The target is a DUF3846 domain-containing protein from Staphylococcaceae.

Target sequence: MSKFLIYDNEKLSLRSVTMKADKEFLKYAYKKLNCDLVEFTSLTPTIDIVADEEGLLKSPIDMNYIYDNETERIIYLTGKLLIVGFENGDVTGLTDEQIEYIKSNVKIDTLPISIFKSLI

Starting nanobody, numbered sequentially along the chain: QVQLVESGGGLVQAGGSLRLSCAASGREISDYIIAWFRQAPGKEREFVAAVLRVGITLYADSVKGRFTISRDNAKNTVFLQMNSLKPEDTAVYYCAAIDKDYEDLEYEPEYYWGQGTQVTVSS

Predicted complex (target, then binder):
């Protein structure tokens, strides 16, 4: 069993989830994110964010703003987000060090889609 | 329900500065995205700047580098510092508190608007 983080864009909450980080990972991700296809976006070389790849096609009313203040990276993704460890093409559980990195350096908020559209 | 009062508008020459205030009551501003919008005569209301709940600031391209939004939680107030003003900045400026999360399953954001403050930039 591996530890991941999940961001709920409706409750504006980031919480721990425990699930298997094995060949069945996508099955669990589809269930947690309520989608049929996911995309992986690198936050750091060892941490990825998993989101609904088709989220923009589903007429979303909001957009998540993800900011890493250490790297100054900005990521926009719709829907619930699953944060995972990632090495050598494989999903891994988050280590305690990776969780502390996220808590210390990563800010996530959710803004109206109309404001997001004004930014791009 | 949050209530917002803008102040600080006025007449200024091009190149000048103004500082707008958006004072909130009834609720804590840290619970909301606070944004400034503006509306010139005959035009649609347009986004100017926002401060997110997590403190990140966002700007429309037309004001980047000239305007600064800031939040003072102790004063329950958001400010918009406007420098290097241009005649094109002439508009009524509105602050808004944006609440995304409703208990009743409606997902559309709810905007709580101030009454607006006029900014006029002369040539």
């Amino acid at each position: 069993m591996s530890k991941f983080l999940i961001y709920d864009n409706e409750k504006l909450s980031l919480r721990s989830v425990t699930m298997k980080a094995d060949k069945e990972f996508l099955k669990y991700a589809y269930k947690k994110l309520n989608c049929d296809l996911v995309e992986f976006t690198s936050l750091t070389p060892t941490i990825d964010i998993v989101a609904d790849e088709e989220g923009l096609l589903k007429s979303p009313i909001d957009m998540n703003y993800i900011y890493d203040n250490e790297t100054e990276r900005i990521i926009y993704l719709t829907g619930k987000l699953l944060i995972v460890g990632f090495e050598n093409g494989d999903v891994t559980g988050l280590t305690d060090e990776q969780i502390e990195y996220i808590k210390s350096n990563v800010k996530i908020d959710t803004l109206p889609i109309s404001i997001f559209k004004s930014l791009i | 329900q949050v209530q917002l009062v803008e102040s600080g508008g006025g007449l200024v020459q091009a190149g000048g500065s103004l500082r707008l205030s958006c004072a909130a009551s009834g609720r804590e501003i840290s619970d909301y995205i606070i944004a400034w919008f503006r509306q010139a005569p005959g035009k649609e209301r347009e986004f100017v700047a926002a401060v997110l709940r997590v403190g990140i600031t966002l700007y429309a391209d037309s004001v980047k580098g000239r305007f600064t939004i800031s939040r003072d939680n102790a004063k329950n107030t958001v400010f918009l510092q406007m420098n290097s003003l241009k005649p094109e900045d002439t508009a009524v400026y509105y602050c808004a508190a944006i609440d995304k999360d409703y208990e009743d399953l409606e997902y559309e954001p709810e905007y709580y608007w101030g009454q607006g403050t006029q900014v006029t930039v002369s040539s």

All structures and binding changes described here are computed predictions, not laboratory observations.

The first design changes the binder's aspartate 99 to glutamate, at a CDR3 position with no steady contact with the target. Once this mutation is made, the predicted interaction is weaker, so the starting nanobody remains the current lead. Glu99 makes no steady contact either, and the interface does not explain the loss.

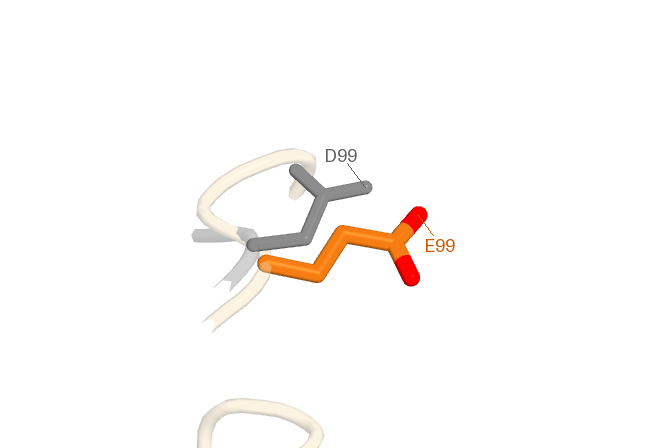
Aspartate 99 to glutamate, with the old side chain in gray and the new in orange; target residues, blue in these close-ups, are too distant to appear here. Only one of the repeated predictions is pictured each time, with dashes for its possible hydrogen bonds; only those that persist from model to model count as bonds in the text.

The next design changes arginine 53 to tyrosine in CDR2, along with aspartate 101 to glutamate, tyrosine 107 to phenylalanine and tyrosine 111 to methionine in CDR3. Arg53 lies against the target's Leu12, holds Asp109 through a salt bridge and a backbone hydrogen bond, and bonds to the backbone of Thr110. Asp101 has no steady partner, Tyr107 touches the target's Glu10 and Ile61, and Tyr111 hydrogen-bonds to its Ser114.

Following these mutations, the binder is expected to bind far less tightly than the current lead. It cannot be placed reliably on the target. Removing the charge opposite Asp109 is a plausible cause, but the four effects cannot be separated.

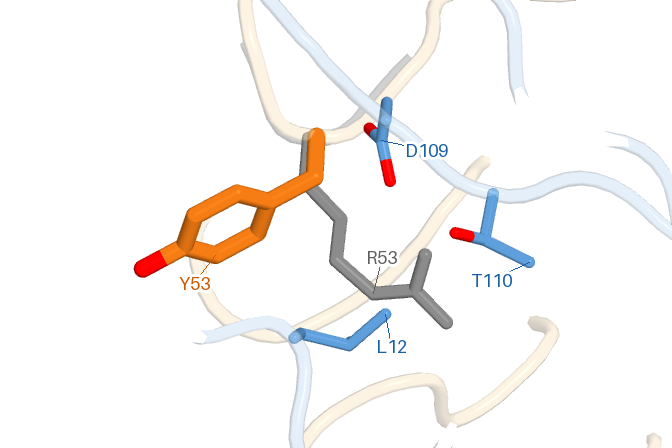
Arginine 53 to tyrosine, laid onto the earlier pose beside the target's Leu12, Asp109 and Thr110.

Four CDR3 mutations come next: lysine 100 to glutamate, tyrosine 107 to phenylalanine, proline 109 to alanine and tyrosine 111 to histidine. Lys100 forms a salt bridge with the target's Asp62, Pro109 rests on its Pro112, and the tyrosines meet its Glu10, Ile61 and Ser114. The bottom line on this set is much poorer predicted binding, and it is dropped. No dependable pose emerges. A glutamate facing Asp62 could turn attraction into repulsion, though the other mutations may share the blame.

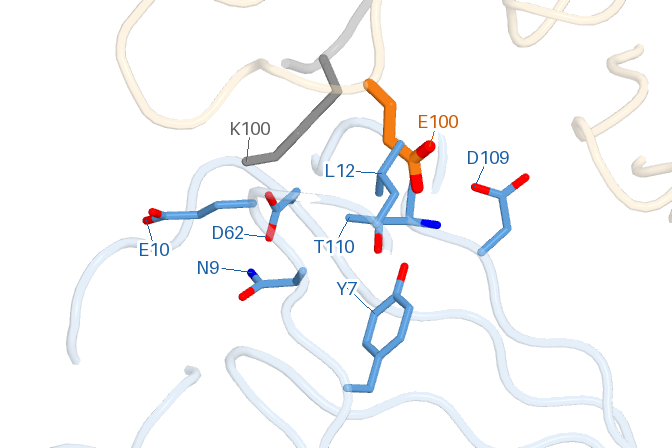
Lysine 100 to glutamate, laid onto the earlier pose near target residues including Glu10, Asp62 and Asp109.

Changing aspartate 101 to glutamine removes a negative charge from a CDR3 position with no lasting target contact. The substitution is about neutral for predicted affinity, and the current lead stays. Gln101 also finds no partner, which suggests that the charge here matters little.

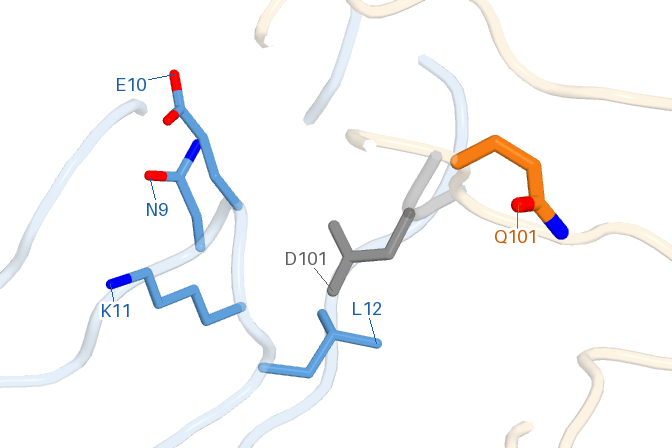
Aspartate 101 to glutamine, near the target's Asn9, Glu10, Lys11 and Leu12.

At the same noncontacting position, aspartate 101 to glutamate keeps the charge and adds one carbon. Checked in silico, it looks like a downgrade and is set aside. Glu101 still has no steady contact, while the neighboring Tyr102 gains packing and a hydrogen bond with the target's Asn9. These gains do not explain a loss. Since the similarly sized glutamine is tolerated, the cause may be a negative charge carried farther out, near the target's Glu10.

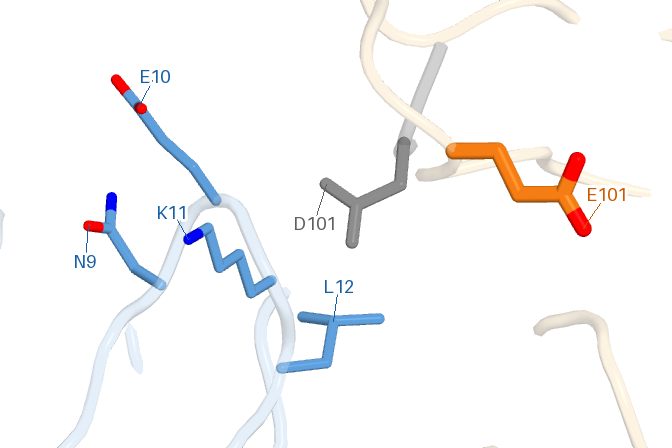
Aspartate 101 to glutamate, with the target's Asn9 through Leu12.

In CDR2, leucine 58 to tyrosine replaces a side chain that sits against the target's Tyr65 and Leu119. As long as this mutation is included, the binder is predicted to fall far short of the current lead. Its placement becomes uncertain, perhaps because a rigid ring with a polar tip is too large for the space that leucine fills.

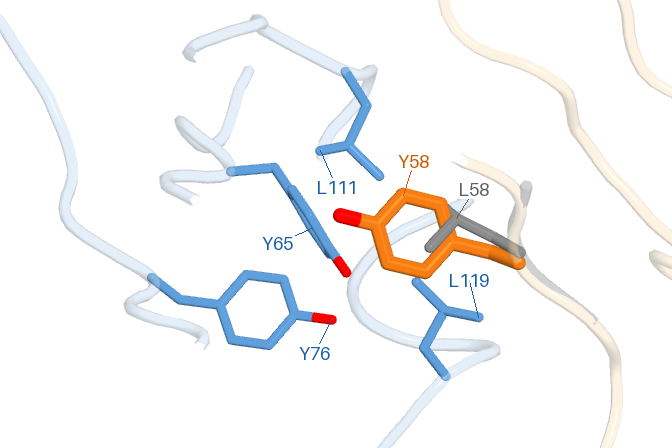
Leucine 58 to tyrosine, laid onto the earlier pose among the target's Tyr65, Tyr76, Leu111 and Leu119.

Leucine 52 to glycine, also in CDR2, removes a side chain that touches the target's Tyr65 and Asp109. Once it is gone, the modelled interaction is severely undermined, and the mutation is not kept. There is no trustworthy pose to inspect. Glycine offers no side-chain packing and makes a backbone more flexible, and either could unsettle this loop.

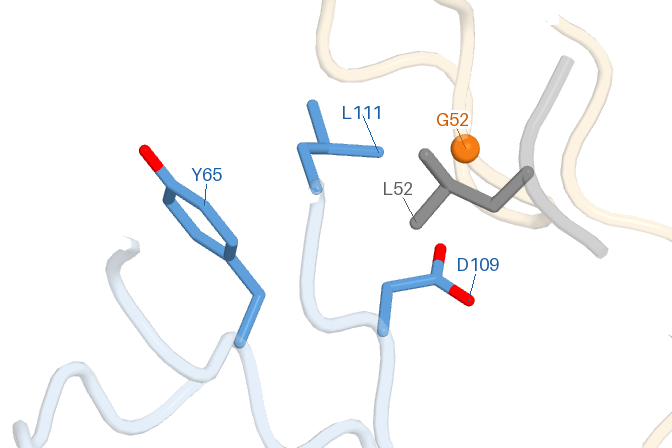
Leucine 52 to glycine, with the target's Tyr65, Asp109 and Leu111.

Another design combines arginine 53 to leucine and valine 54 to glutamine in CDR2 with lysine 100 to tyrosine and glutamate 108 to tryptophan in CDR3. Arg53 and Lys100 form the salt bridges to the target's Asp109 and Asp62. Val54 has packing and backbone hydrogen bonds with its Lys107 and Asp109, while Glu108 only grazes its Ile61. Following these mutations, the binder is predicted to hold the target much less tightly, so the current lead stands.

Leu53 retains only the contact with the target's Leu12. Gln54 keeps both backbone bonds but loses the packing against Lys107, Tyr100 touches and hydrogen-bonds to Asp62, and Trp108 finds no steady partner. Nearby contacts shift, with the binder's Leu52 and Ile56 leaving the target's Tyr65 and Tyr67, respectively. Losing both salt bridges may be much of the cost, although neither loss is isolated.

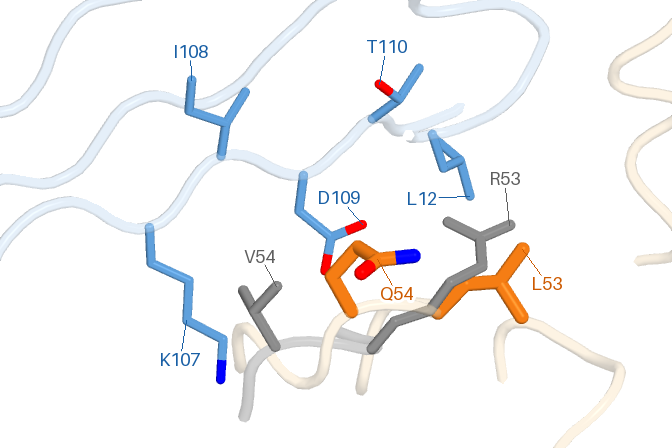
Valine 54 to glutamine and arginine 53 to leucine, with the target's Leu12 and Lys107 through Thr110.

On its own, lysine 100 to glutamine removes the CDR3 charge paired with the target's Asp62. The substitution reduces predicted affinity and is not carried forward. Gln100 leaves Asp62 and settles against the target's Leu111 and Pro112, which apparently does not make up for what lysine provides.

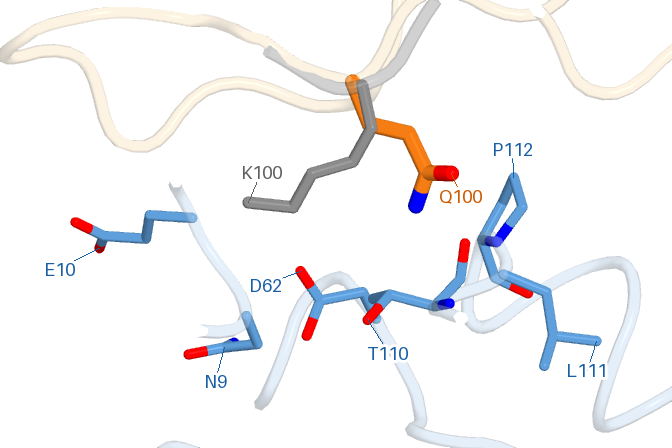
Lysine 100 to glutamine, with target residues including Asp62, Leu111 and Pro112.

Valine 54 to arginine alters the CDR2 residue that lies against the target's Lys107 and Asp109 and makes backbone hydrogen bonds with both. In silico, this looks like a large downgrade, and valine stays. No convincing bound arrangement is found. Although arginine could in principle pair with Asp109, its bulk and its charge beside Lys107 may disrupt the close approach of the backbones.

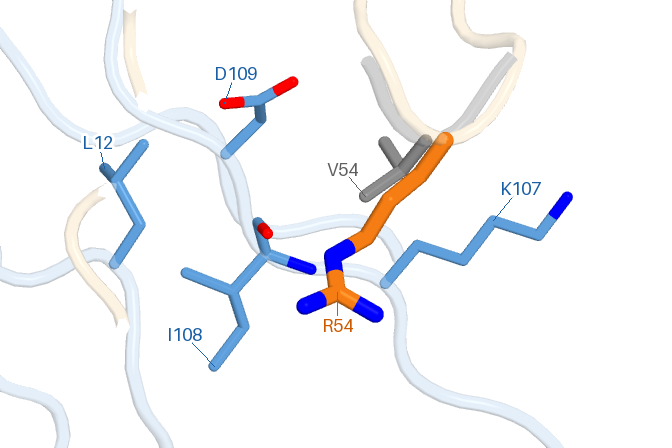
Valine 54 to arginine, laid onto the earlier pose by the target's Leu12, Lys107, Ile108 and Asp109.

Glutamate 108 to tyrosine changes the CDR3 residue that just brushes the target's Ile61. With this mutation included, the binder is expected to outbind the starting nanobody, and it becomes the current lead. Tyr108 now packs against Ile61, whose hydrocarbon side chain probably suits a ring better than a carboxylate. Not every ring necessarily does this, since tryptophan made no steady contact here in the earlier combination.

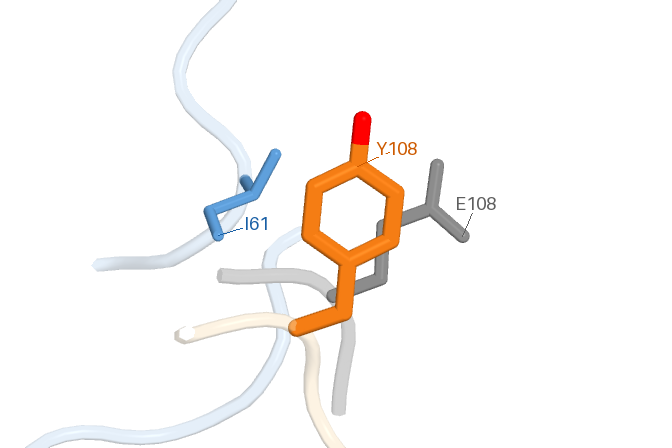
Glutamate 108 to tyrosine, beside the target's Ile61.

On this background, the next design changes leucine 52 to valine, leucine 58 to aspartate, tyrosine 107 to arginine and tyrosine 111 to lysine. The CDR2 leucines share the target's Tyr65 and also reach its Asp109 and Leu119, respectively. The CDR3 tyrosines meet its Glu10 and Ser114. The net result is far poorer predicted binding, and none of the four is kept. The pose is unresolved, but putting a charge at the hydrophobic contact of position 58 is one likely contributor.

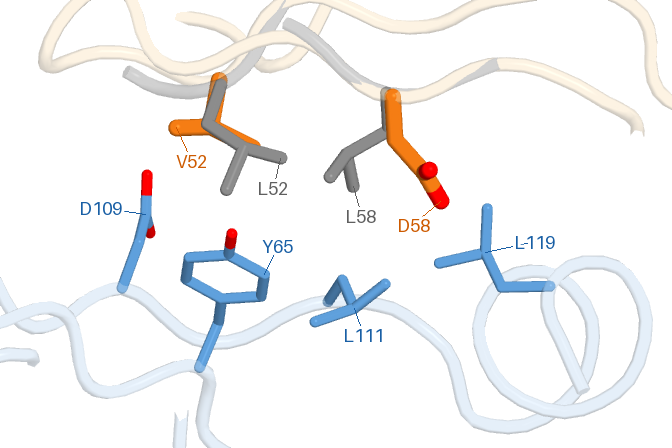
Leucine 58 to aspartate and leucine 52 to valine, laid onto the earlier pose with the target's Tyr65, Asp109, Leu111 and Leu119.

Leucine 58 to arginine places a positive side chain at that same CDR2 contact with the target's Tyr65 and Leu119. Following this mutation, the binder is predicted to bind far less tightly than the current lead, and it has no reliable pose. Tyrosine and arginine each fare badly here alone, suggesting that the site needs a compact, nonpolar side chain.

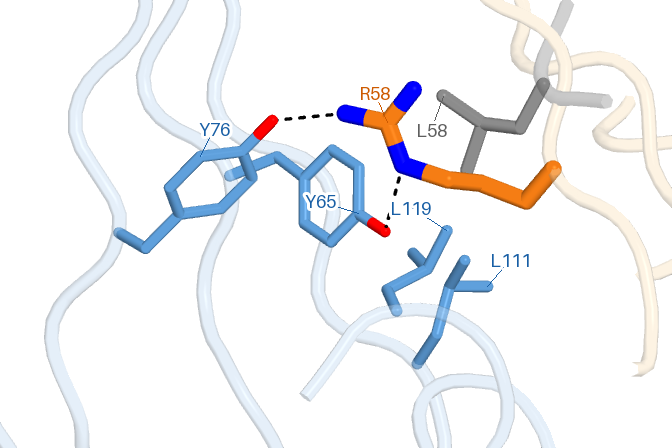
Leucine 58 to arginine, with the target's Tyr65, Tyr76, Leu111 and Leu119.

A design spanning all three loops changes isoleucine 33 to leucine, leucine 52 to methionine, valine 54 to threonine and tyrosine 107 to glutamate. On the target, Ile33 touches Leu111, Leu52 touches Tyr65 and Asp109, Val54 meets Lys107 and Asp109, and Tyr107 lies against Glu10. Once these mutations are made, the computed interaction is greatly weakened, and the current lead is unchanged. The binder cannot be positioned with confidence. The new glutamate may repel Glu10, or three modest side-chain changes may together spoil the fit.

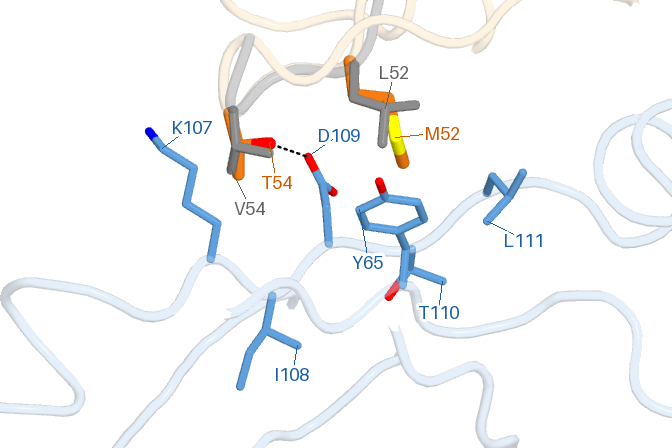
Valine 54 to threonine and leucine 52 to methionine, with the target's Tyr65 and Lys107 through Leu111.

Proline 109 to tryptophan puts a large aromatic group at a CDR3 position that touches only the target's Pro112. The substitution enhances predicted affinity and joins Tyr108 in the current lead. Trp109 packs against the target's Ile61, Asp62, Thr110, Leu111 and Pro112, and hydrogen-bonds to Asp62 and the backbone of Ile61. It seems to fill space that proline leaves unused while adding hydrogen-bond donors that proline lacks. That apparently outweighs the loss of the bond from the binder's Arg53 to Thr110.

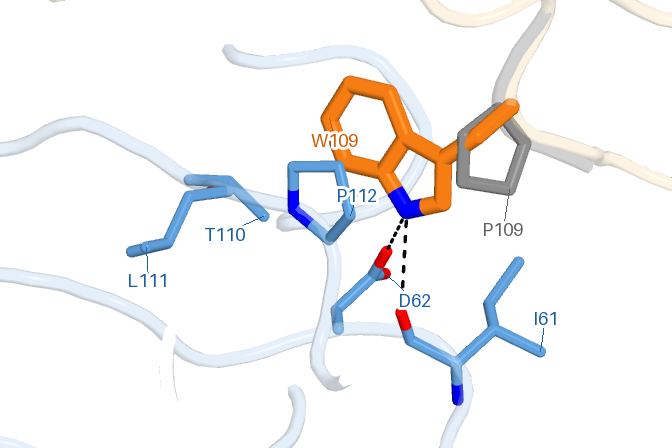
Proline 109 to tryptophan, among the target's Ile61, Asp62, Thr110, Leu111 and Pro112.

Arginine 53 to methionine keeps a long side chain in CDR2 but makes it neutral. In the current lead, Arg53 touches the target's Leu12 and has a salt bridge and a backbone bond with Asp109. Checked computationally, the mutation looks like a downgrade, so arginine stays. Met53 scarcely reaches Asp109, and the binder also loses Leu52's packing and Val54's backbone bond there. Its Val54 gains contact with the target's Tyr65, while its Phe37 leaves Ile115. The salt bridge may therefore help hold the surrounding loop in place.

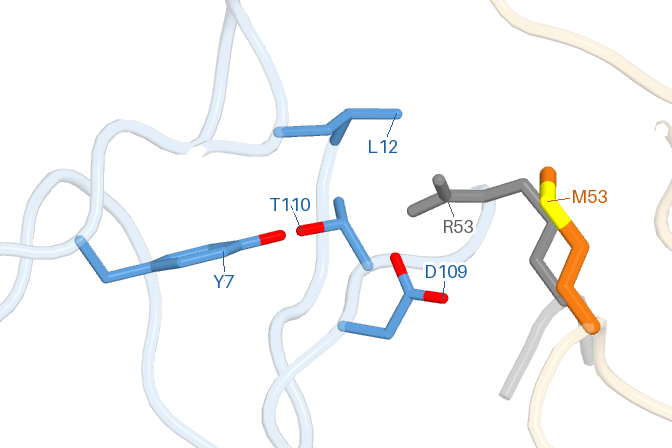
Arginine 53 to methionine, with the target's Tyr7, Leu12, Asp109 and Thr110.

Tyrosine 32 to phenylalanine removes a hydroxyl from a CDR1 residue with no steady target contact. With this mutation alone, the binder is expected to track the current lead closely, and it does not replace it. Phe32 does not engage the target either, consistent with a dispensable hydroxyl.

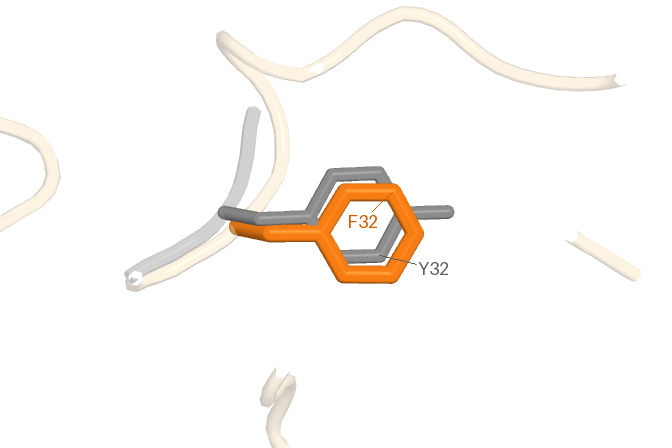
Tyrosine 32 to phenylalanine, with no target residue near enough to be drawn.

Tyrosine 32 to phenylalanine then returns with three CDR3 mutations: tyrosine 102 to lysine, tryptophan 109 to histidine and glutamate 110 to proline. Of the old residues, only Trp109 steadily touches the target, spanning Ile61, Asp62 and Thr110 through Pro112. Once all four are made, the predicted interaction is strengthened, and this design becomes the current lead.

His109 keeps the packing against Ile61, Asp62 and Pro112 and the hydrogen bond to Asp62, while the other new residues make no steady contact. The binder's Arg53 regains its bond to the target's Thr110, and Tyr107 gains one to the backbone of Asn9. Lys100 picks up the target's Leu12 but gives up a bond to Asn9 and its salt bridge with Asp62. A smaller ring, a stiffer loop or a less negative charge near an acidic surface could each help, but no single mutation can be credited.

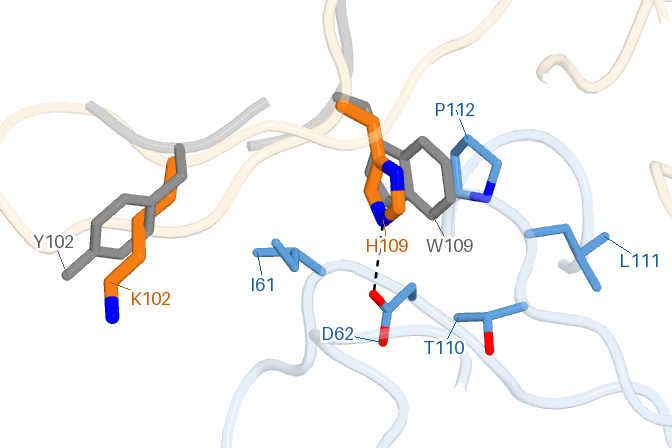
Tryptophan 109 to histidine and tyrosine 102 to lysine, with the target's Ile61, Asp62 and Thr110 through Pro112.

This design is the best overall and is predicted to bind far better than the starting nanobody. It carries tyrosine 32 to phenylalanine, tyrosine 102 to lysine, glutamate 108 to tyrosine, proline 109 to histidine and glutamate 110 to proline.

Final sequence: QVQLVESGGGLVQAGGSLRLSCAASGREISDFIIAWFRQAPGKEREFVAAVLRVGITLYADSVKGRFTISRDNAKNTVFLQMNSLKPEDTAVYYCAAIDKDKEDLEYYHPYYWGQGTQVTVSS

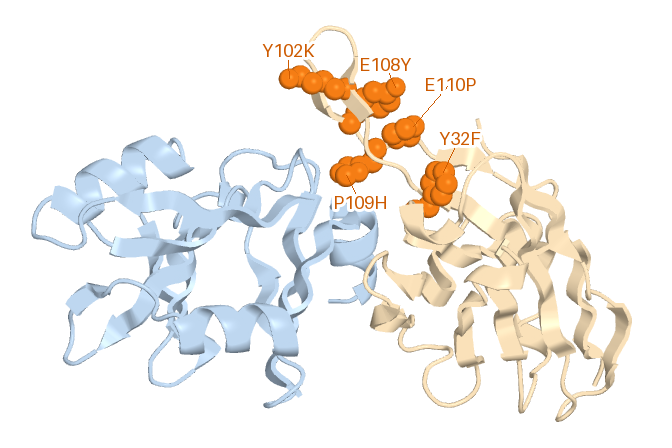
The final complex, with the target in pale blue, the binder in pale orange and the side chains that differ from the start as orange spheres.

Against this target, the predictions favor preserving CDR2. They prefer arginine at 53 to pair with the target's Asp109, a compact valine at 54 where the backbones meet, and leucines at 52 and 58 against its Tyr65. The binder's Ile56 also covers that tyrosine. Further hydrophobic support comes from Ile33 and Ile98 on the target's Leu111 and Pro112, and from the framework's Phe37 and Phe47 on the helix bearing Ile115, although none of these five is varied alone.

The modelled gains center on CDR3. Position 109 favors a ring that can pack between the target's Ile61 and Pro112 while hydrogen-bonding to Asp62. Tyrosine at 108 helps when introduced, though its contact with Ile61 is not a steady feature of the final complex. Tyr107 and Tyr111 stay in contact with the target, and lysine is preferred to glutamine at 100, even though the final design does without its salt bridge. The predictions argue against neutralizing Arg53, stripping the side chain from 52, putting bulky or charged residues at 54 or 58, and lengthening the aspartates at 99 and 101 to glutamate.